# A minibinder against a flagellar assembly protein T C-terminal domain

The binder covers an exposed strand edge on the target and the patches on either side of it, both of which mix basic and hydrophobic side chains. The target is a flagellar assembly protein T C-terminal domain-containing protein from unclassified Candidatus Rokubacteria. All structures and binding effects described here are computed, and none has been measured in a laboratory.

Target sequence: MDTTRIVVDLTAADGVRPGTLLSLRRDKIPIVHPVTGEVLGELDEEVATARVTETRAKFSVADVQSVAAGTQIQVKDQVVLK

Starting 85-residue minibinder: SNDDKSEIYLIFLLPAKNLELLLEIIDEGIDYKDSLSKKYKKSKKKIIAIFLIDKDGGDISEKVIKKKFKKIIKKYPGEVYLILN

Predicted starting complex, target first:
Amino acid sequence: MDTTRIVVDLTAADGVRPGTLLSLRRDKIPIVHPVTGEVLGELDEEVATARVTETRAKFSVADVQSVAAGTQIQVKDQVVLK
Amino acid sequence: SNDDKSEIYLIFLLPAKNLELLLEIIDEGIDYKDSLSKKYKKSKKKIIAIFLIDKDGGDISEKVIKKKFKKIIKKYPGEVYLILN
Repeated sequence: MDTTRIVVDLTAADGVRPGTLLSLRRDKIPIVHPVTGEVLGELDEEVATARVTETRAKFSVADVQSVAAGTQIQVKDQVVLK
Repeated sequence: SNDDKSEIYLIFLLPAKNLELLLEIIDEGIDYKDSLSKKYKKSKKKIIAIFLIDKDGGDISEKVIKKKFKKIIKKYPGEVYLILN
């Protein structure tokens, strides 16, 4: 049962092949020093995973494997290879 | 209840890095939607395309993108949606 697919502007030139796993990541949560206000680091969260089924010249298609509970895929989500 | 599987969603996650490339991907993406509609015609599955376009990824005119999608949405009533950031 495949009710949701994503299409991303990643191709073989970007290292994507059928079977490649994708991570959709959101929001860098800054870790801030409580006294100085200095940003010490950031925490990204994975909101979805997908598995590439097809690569084309200008985009690839992937089946969504999971979406984190209480979240939805959004326009600013960053796609990275796992 | 079992009819909740009558639709296939295509979610296009497109950073707007280059306008010309973006417009080509949109056209080829709609061609892909059409090919899926043909593939699933016997199953009567409706193919819904949702374009999530992040214009903050480049210097891209929102008006050009909206004009492009006005024609597409009219051609595919109820089947194509645009979300611009």

On the binder's first strand, Y9, I11 and L13 form backbone hydrogen bonds with target T3, R5 and V7. Its first helix offers E24 and E28 to target K58, and Y32 and Y40 to target R5. On the other flank, binder L52, D56 and N85 meet the target loop from I73 to K76. Each candidate makes swaps in the current lead, the best binder so far.

## The paired strand and its neighboring helix

I11A/L14F/E24S scores far below the starting design and yields no reliable model of the complex. Binder I11 originally rests against target T4 and I73, and binder E24 forms a salt bridge with target K58. Shortening both plausibly removes too much support.

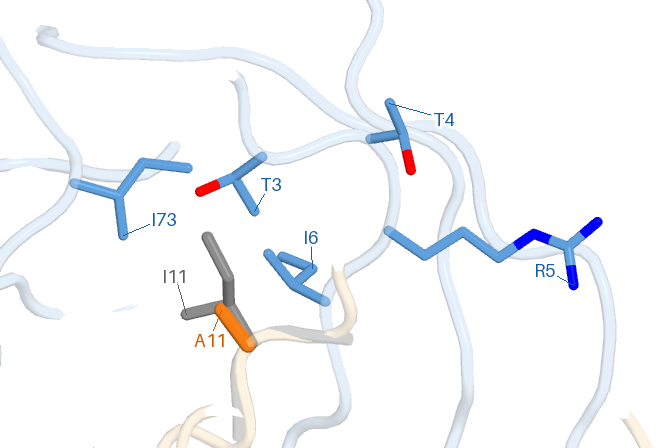
I11A near target T3, T4, R5, I6 and I73, with the old side chain gray, the new one orange and target residues blue. Throughout, dashed lines are the polar contacts of just the one model drawn; the text counts only contacts that most of the models share.

K17H/I25K/Y32A is predicted to bind much more weakly, and its placement is uncertain. Alanine cannot reproduce the tyrosine's hydrogen bond to target R5 or its packing against R56 and V61, and the new lysine may be repelled by target K58.

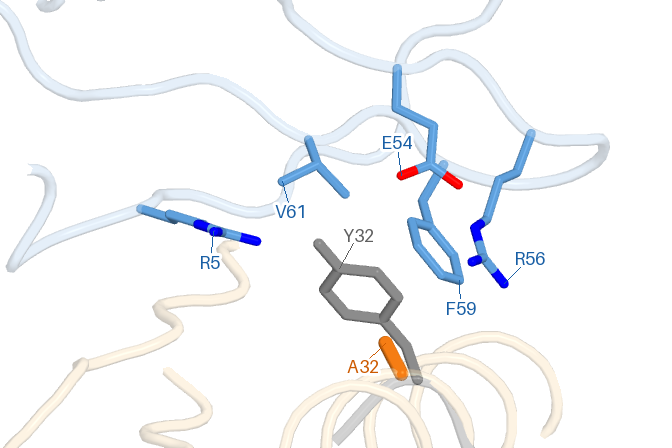
Y32A laid onto the earlier pose, with target R5, E54, R56, F59 and V61.

I11D/L14F/D56R is computed to be strongly unfavorable, again without a dependable pose. Likely costs are a charge in the nonpolar site of binder I11 and the reversal of the charge that pairs with target K76.

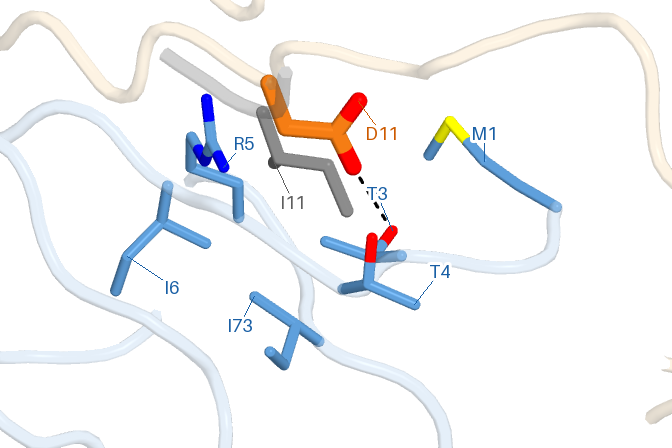
I11D with target M1, T3, T4, R5, I6 and I73.

L14F/L21Y/D54N is predicted to bind more tightly and becomes the current lead. Binder L14 only grazes target D9, whereas F14 lies against target V7 and F59. Binder Y21 and N54 stay peripheral, while I25 gains contact with target K58 and Y32 with target F59. Better hydrophobic coverage by the new phenylalanine is a reasonable explanation, though no swap is isolated.

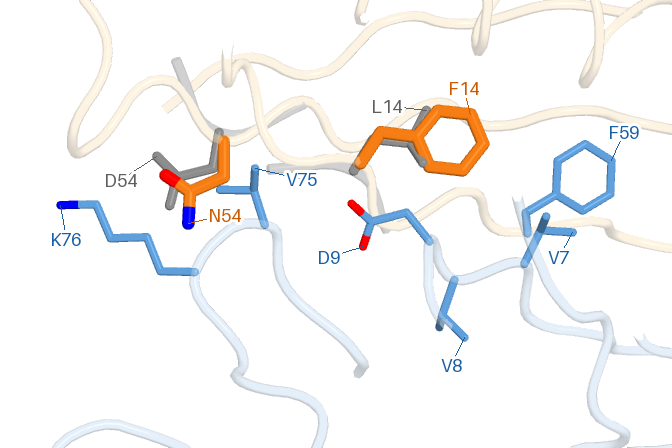
L14F and D54N with target V7, V8, D9, F59, V75 and K76.

## The flanks around target K58 and V75

E24W/G29W/Y40Q scores far below the current lead. The tryptophans reach target K58 and F59, but the salt bridge from binder position 24 and the hydrogen bond from position 40 disappear. The binder shifts, and although new contacts form near its N-terminus, its Y9 no longer pairs with the target strand.

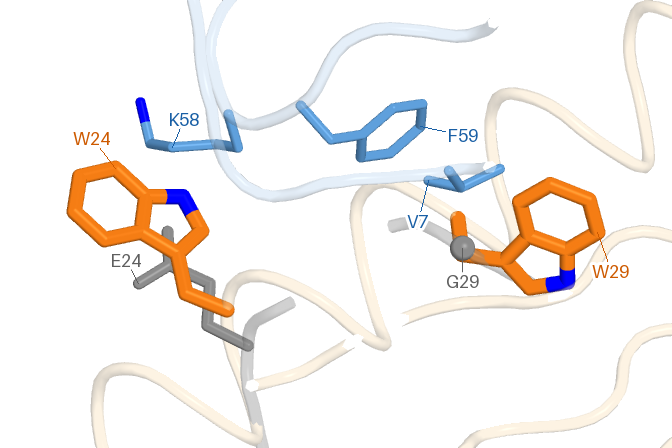
E24W and G29W with target V7, K58 and F59.

With E24K/L52I/N54D, the candidate is expected to be a much weaker binder. Binder K24 leaves target K58, as like charges would suggest. Binder I52 and D54 touch target V75, but the leucine's reach to target I73 and Q74 is gone, and packing along the first strand thins.

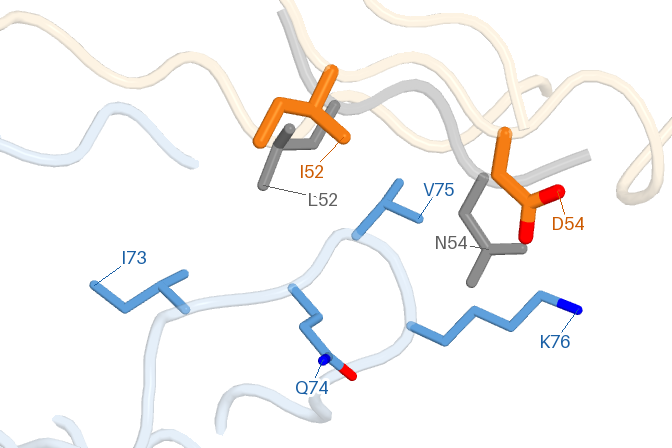
L52I and N54D with target I73, Q74, V75 and K76.

F14L/E24R/E28T is computed to be highly unfavorable, and no trustworthy pose emerges. It removes both acids facing target K58 and the ring covering target V7 and F59, and either change could contribute.

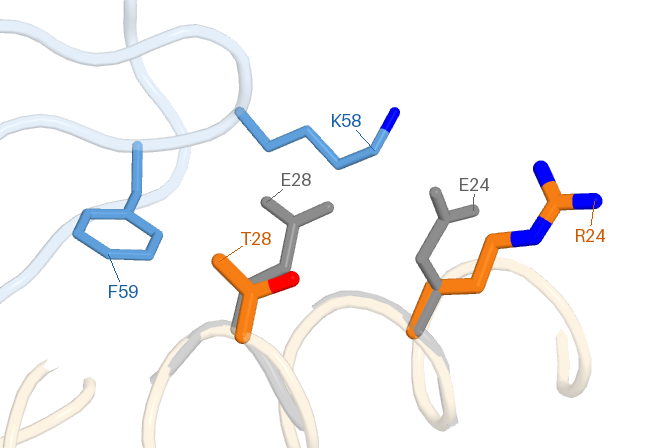
E28T and E24R laid onto the earlier pose, with target K58 and F59.

## The strand edge from target T3 to D9

Y9P/E28D is predicted to bind far more weakly. Binder position 9 loses its backbone bonds to target T3 and R5, and the shorter acid meets target F59 instead of K58. The hydrogen bond from binder Y32 and the salt bridge from D56 also go. This candidate alone cannot separate the two swaps.

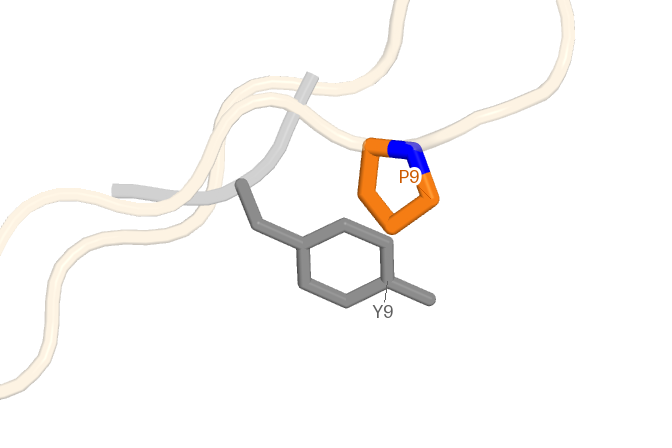
Y9P with the old binder laid onto the new pose and no target residue near enough to draw.

Y9K/I11F/D56I scores below the current lead. Backbone pairing survives, but binder F11 contacts target I6 in place of I73, which binder L13 and L52 also release. Isoleucine cannot keep the salt bridge to target K76. Together, these changes suggest a looser hold on that target loop.

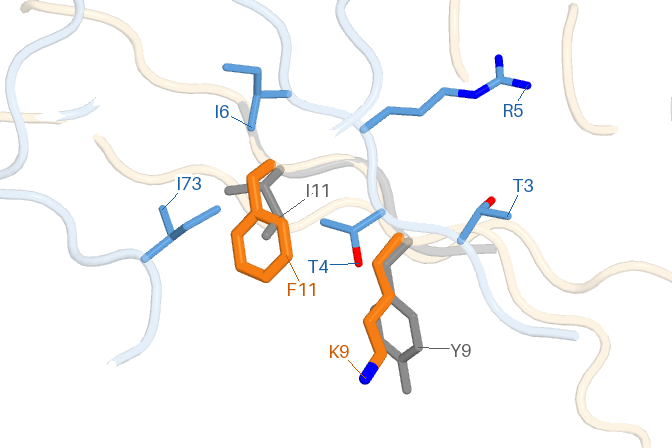
I11F and Y9K with target T3, T4, R5, I6 and I73.

P15K/V64D scores about level with the current lead and is not carried forward. Binder K15 makes a backbone hydrogen bond to target D9 where proline only packed, and binder position 64 stays off the interface. The new bond may be worth little, or the other swap may offset it.

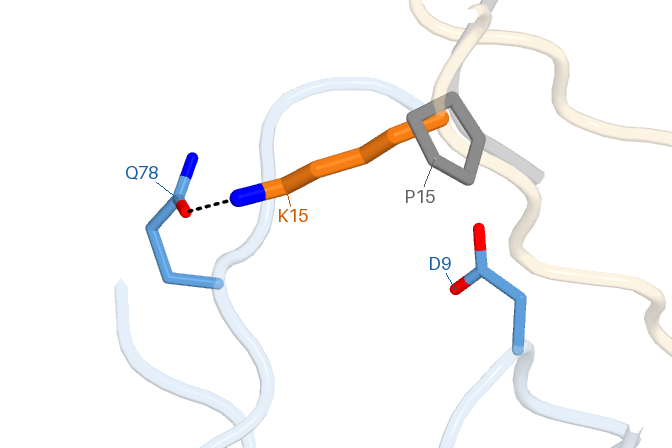
P15K with target D9 and Q78.

I11Y/F12L/Y32N is expected to be a far weaker binder and cannot be placed reliably. Tyrosine may crowd the space by target T4 and I73, while the other swaps remove rings that cover target V7, R56, F59 and V61.

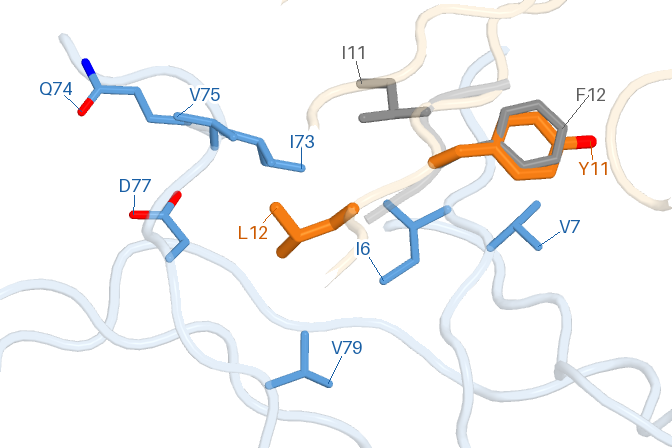
I11Y and F12L laid onto the earlier pose, with target I6, V7, I73, Q74, V75, D77 and V79.

Y9E/F12D/F14Y is computed to be very unfavorable, leaving the pose unresolved. Both binder phenylalanines lie against target V7 in the current lead, and a carboxylate or added hydroxyl probably suits that nonpolar surface poorly.

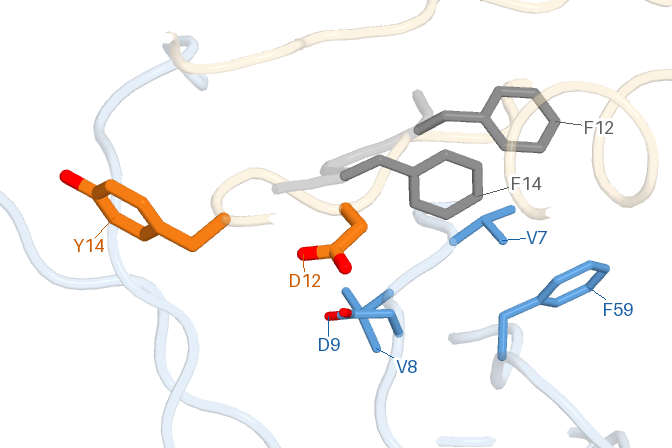
F14Y and F12D laid onto the earlier pose, with target V7, V8, D9 and F59.

Y21L/V64K/I73E scores far below the current lead. Binder position 21 loses only glancing contact with target D9 and K58, and binder positions 64 and 73 lie off the interface. The contacts do not explain so large a drop, although the new charges might disturb the binder's own fold.

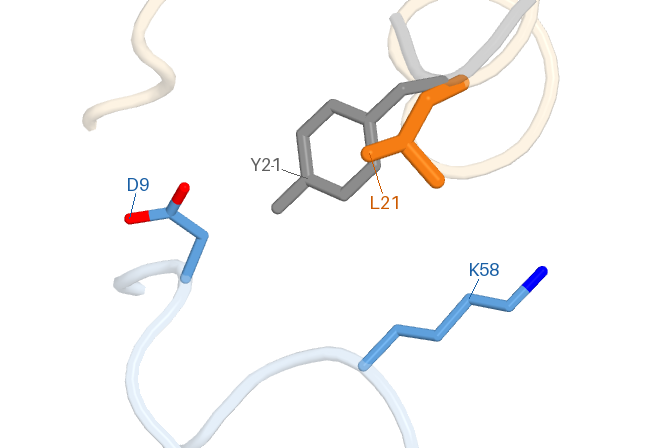
Y21L with target D9 and K58.

Y9P/P15K is expected to be a stronger binder and becomes the current lead. Binder P9 gives up the backbone bond to target T3 but keeps the one to R5 and still rests on T4. Binder K15, which has the backbone NH that proline lacks, again bonds to target D9. Binder L10 and Y32 gain packing against target V7, while D56 loses its salt bridge. Neither swap improved on the lead with its earlier partner, so the accompanying swaps appear to matter.

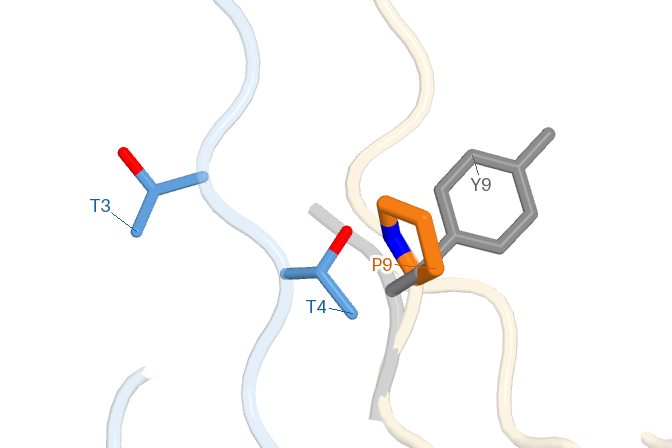
Y9P with target T3 and T4.

## Side-chain packing around the paired strand

I25L/D56E is predicted to bind much more weakly, with no credible pose. In the current lead, binder I25 lies against target K58 and binder D56 only brushes target K76. These contacts do not readily account for such a large effect from conservative swaps.

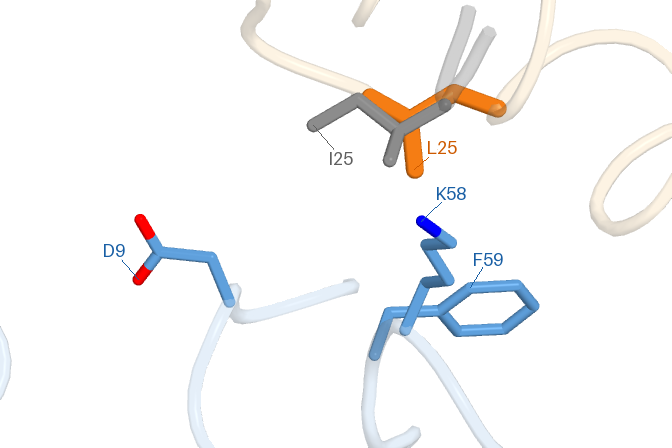
I25L with target D9, K58 and F59.

S6Y/P9D/L10Y is computed to be unfavorable. Binder D9 lacks the backbone bond to target R5, and binder Y10 loses target V7. Binder L36 and Y40 also release target R5, losses that a new hydrogen bond from binder Y32 to target E54 apparently cannot repay.

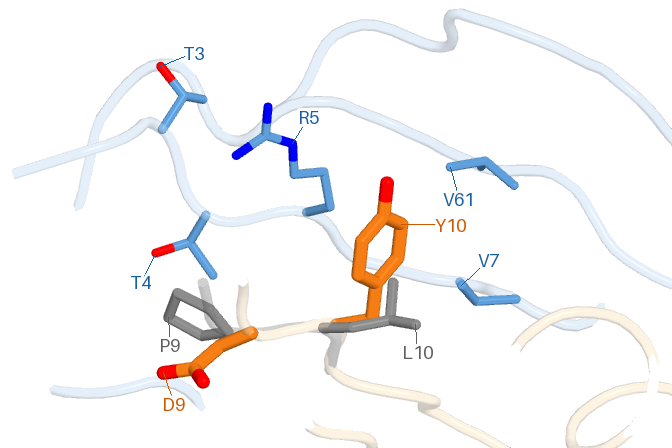
L10Y and P9D with target T3, T4, R5, V7 and V61.

L10F/Y21P/I83V scores below the current lead. Like tyrosine, phenylalanine at binder position 10 keeps target R5 but loses V7, suggesting that leucine fits better. Binder P21 drops the contact with target K58 and may strain its helix, while binder V83 still touches target V75.

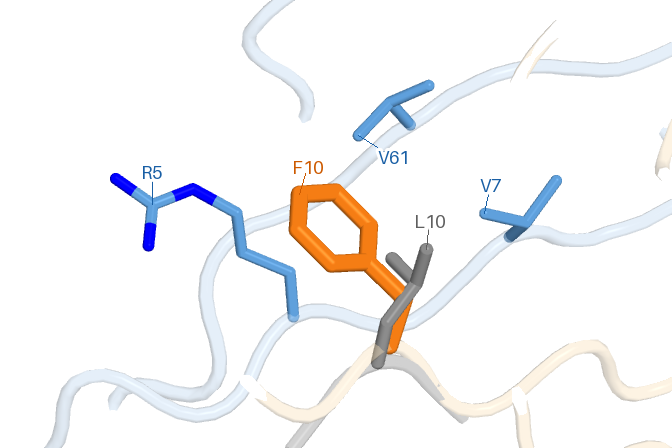
L10F with target R5, V7 and V61.

For L13R/L52I/N54D, predicted binding is far weaker and the complex is poorly defined. Arginine brings a charge to where leucine sits among target I6, V8 and I73. The other two swaps also appeared in an earlier low-scoring candidate and may share responsibility.

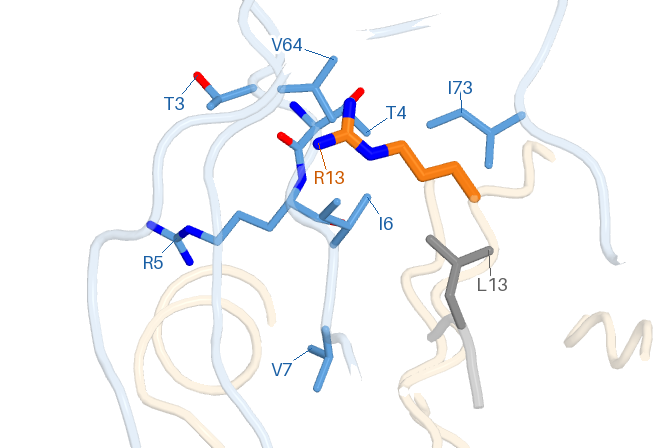
L13R laid onto the earlier pose, with target T3, T4, R5, I6, V7, V64 and I73.

D3N/E28D scores far below the current lead. Binder D28 loses the glutamate's packing and salt bridge with target K58, and the binder moves. Because binder position 3 makes no lasting contact and both E28D candidates fare badly, the acid's shorter reach is the likelier cause.

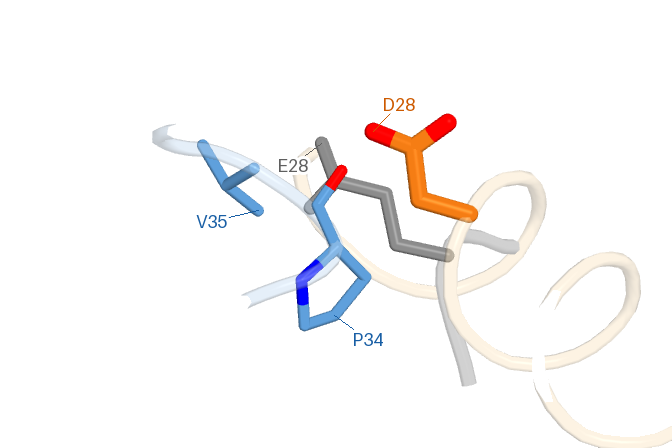
E28D with the old binder laid onto the new pose, beside target P34 and V35.

## The complete interface

The best design carries Y9P/L14F/P15K/L21Y/D54N. It scores far above the starting design, and its interface is modelled with confidence.

Final sequence: SNDDKSEIPLIFLFKAKNLEYLLEIIDEGIDYKDSLSKKYKKSKKKIIAIFLINKDGGDISEKVIKKKFKKIIKKYPGEVYLILN

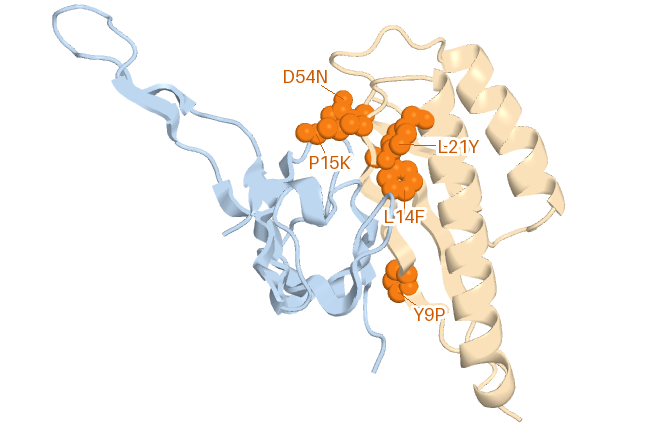
The final complex, with the target pale blue, the binder pale orange and side chains that differ from the start as orange spheres.

The predictions favor a binder strand whose backbone bonds to target R5, V7 and D9. Along it, they favor aliphatic L10, I11 and L13 and aromatic F12 and F14, which together cover target I6, V7, V8 and I73. Binder P9 and K15 are favored as a pair.

On the binder helix, the preferred arrangement surrounds target K58 with glutamates at 24 and 28, supported by Y21 and I25. Binder Y32 spreads its ring over target V7, R56, F59 and V61, and binder Y40 hydrogen-bonds to target R5. On the opposite flank, binder L52 spans target I73 to V75.

The predictions disfavor candidates with charges at binder positions 11 to 13, rings at 10 or 11, a small residue at 32, or a glutamate facing target K58 that is shortened, removed or reversed in charge. Every candidate combines swaps, so these preferences for individual positions remain inferences.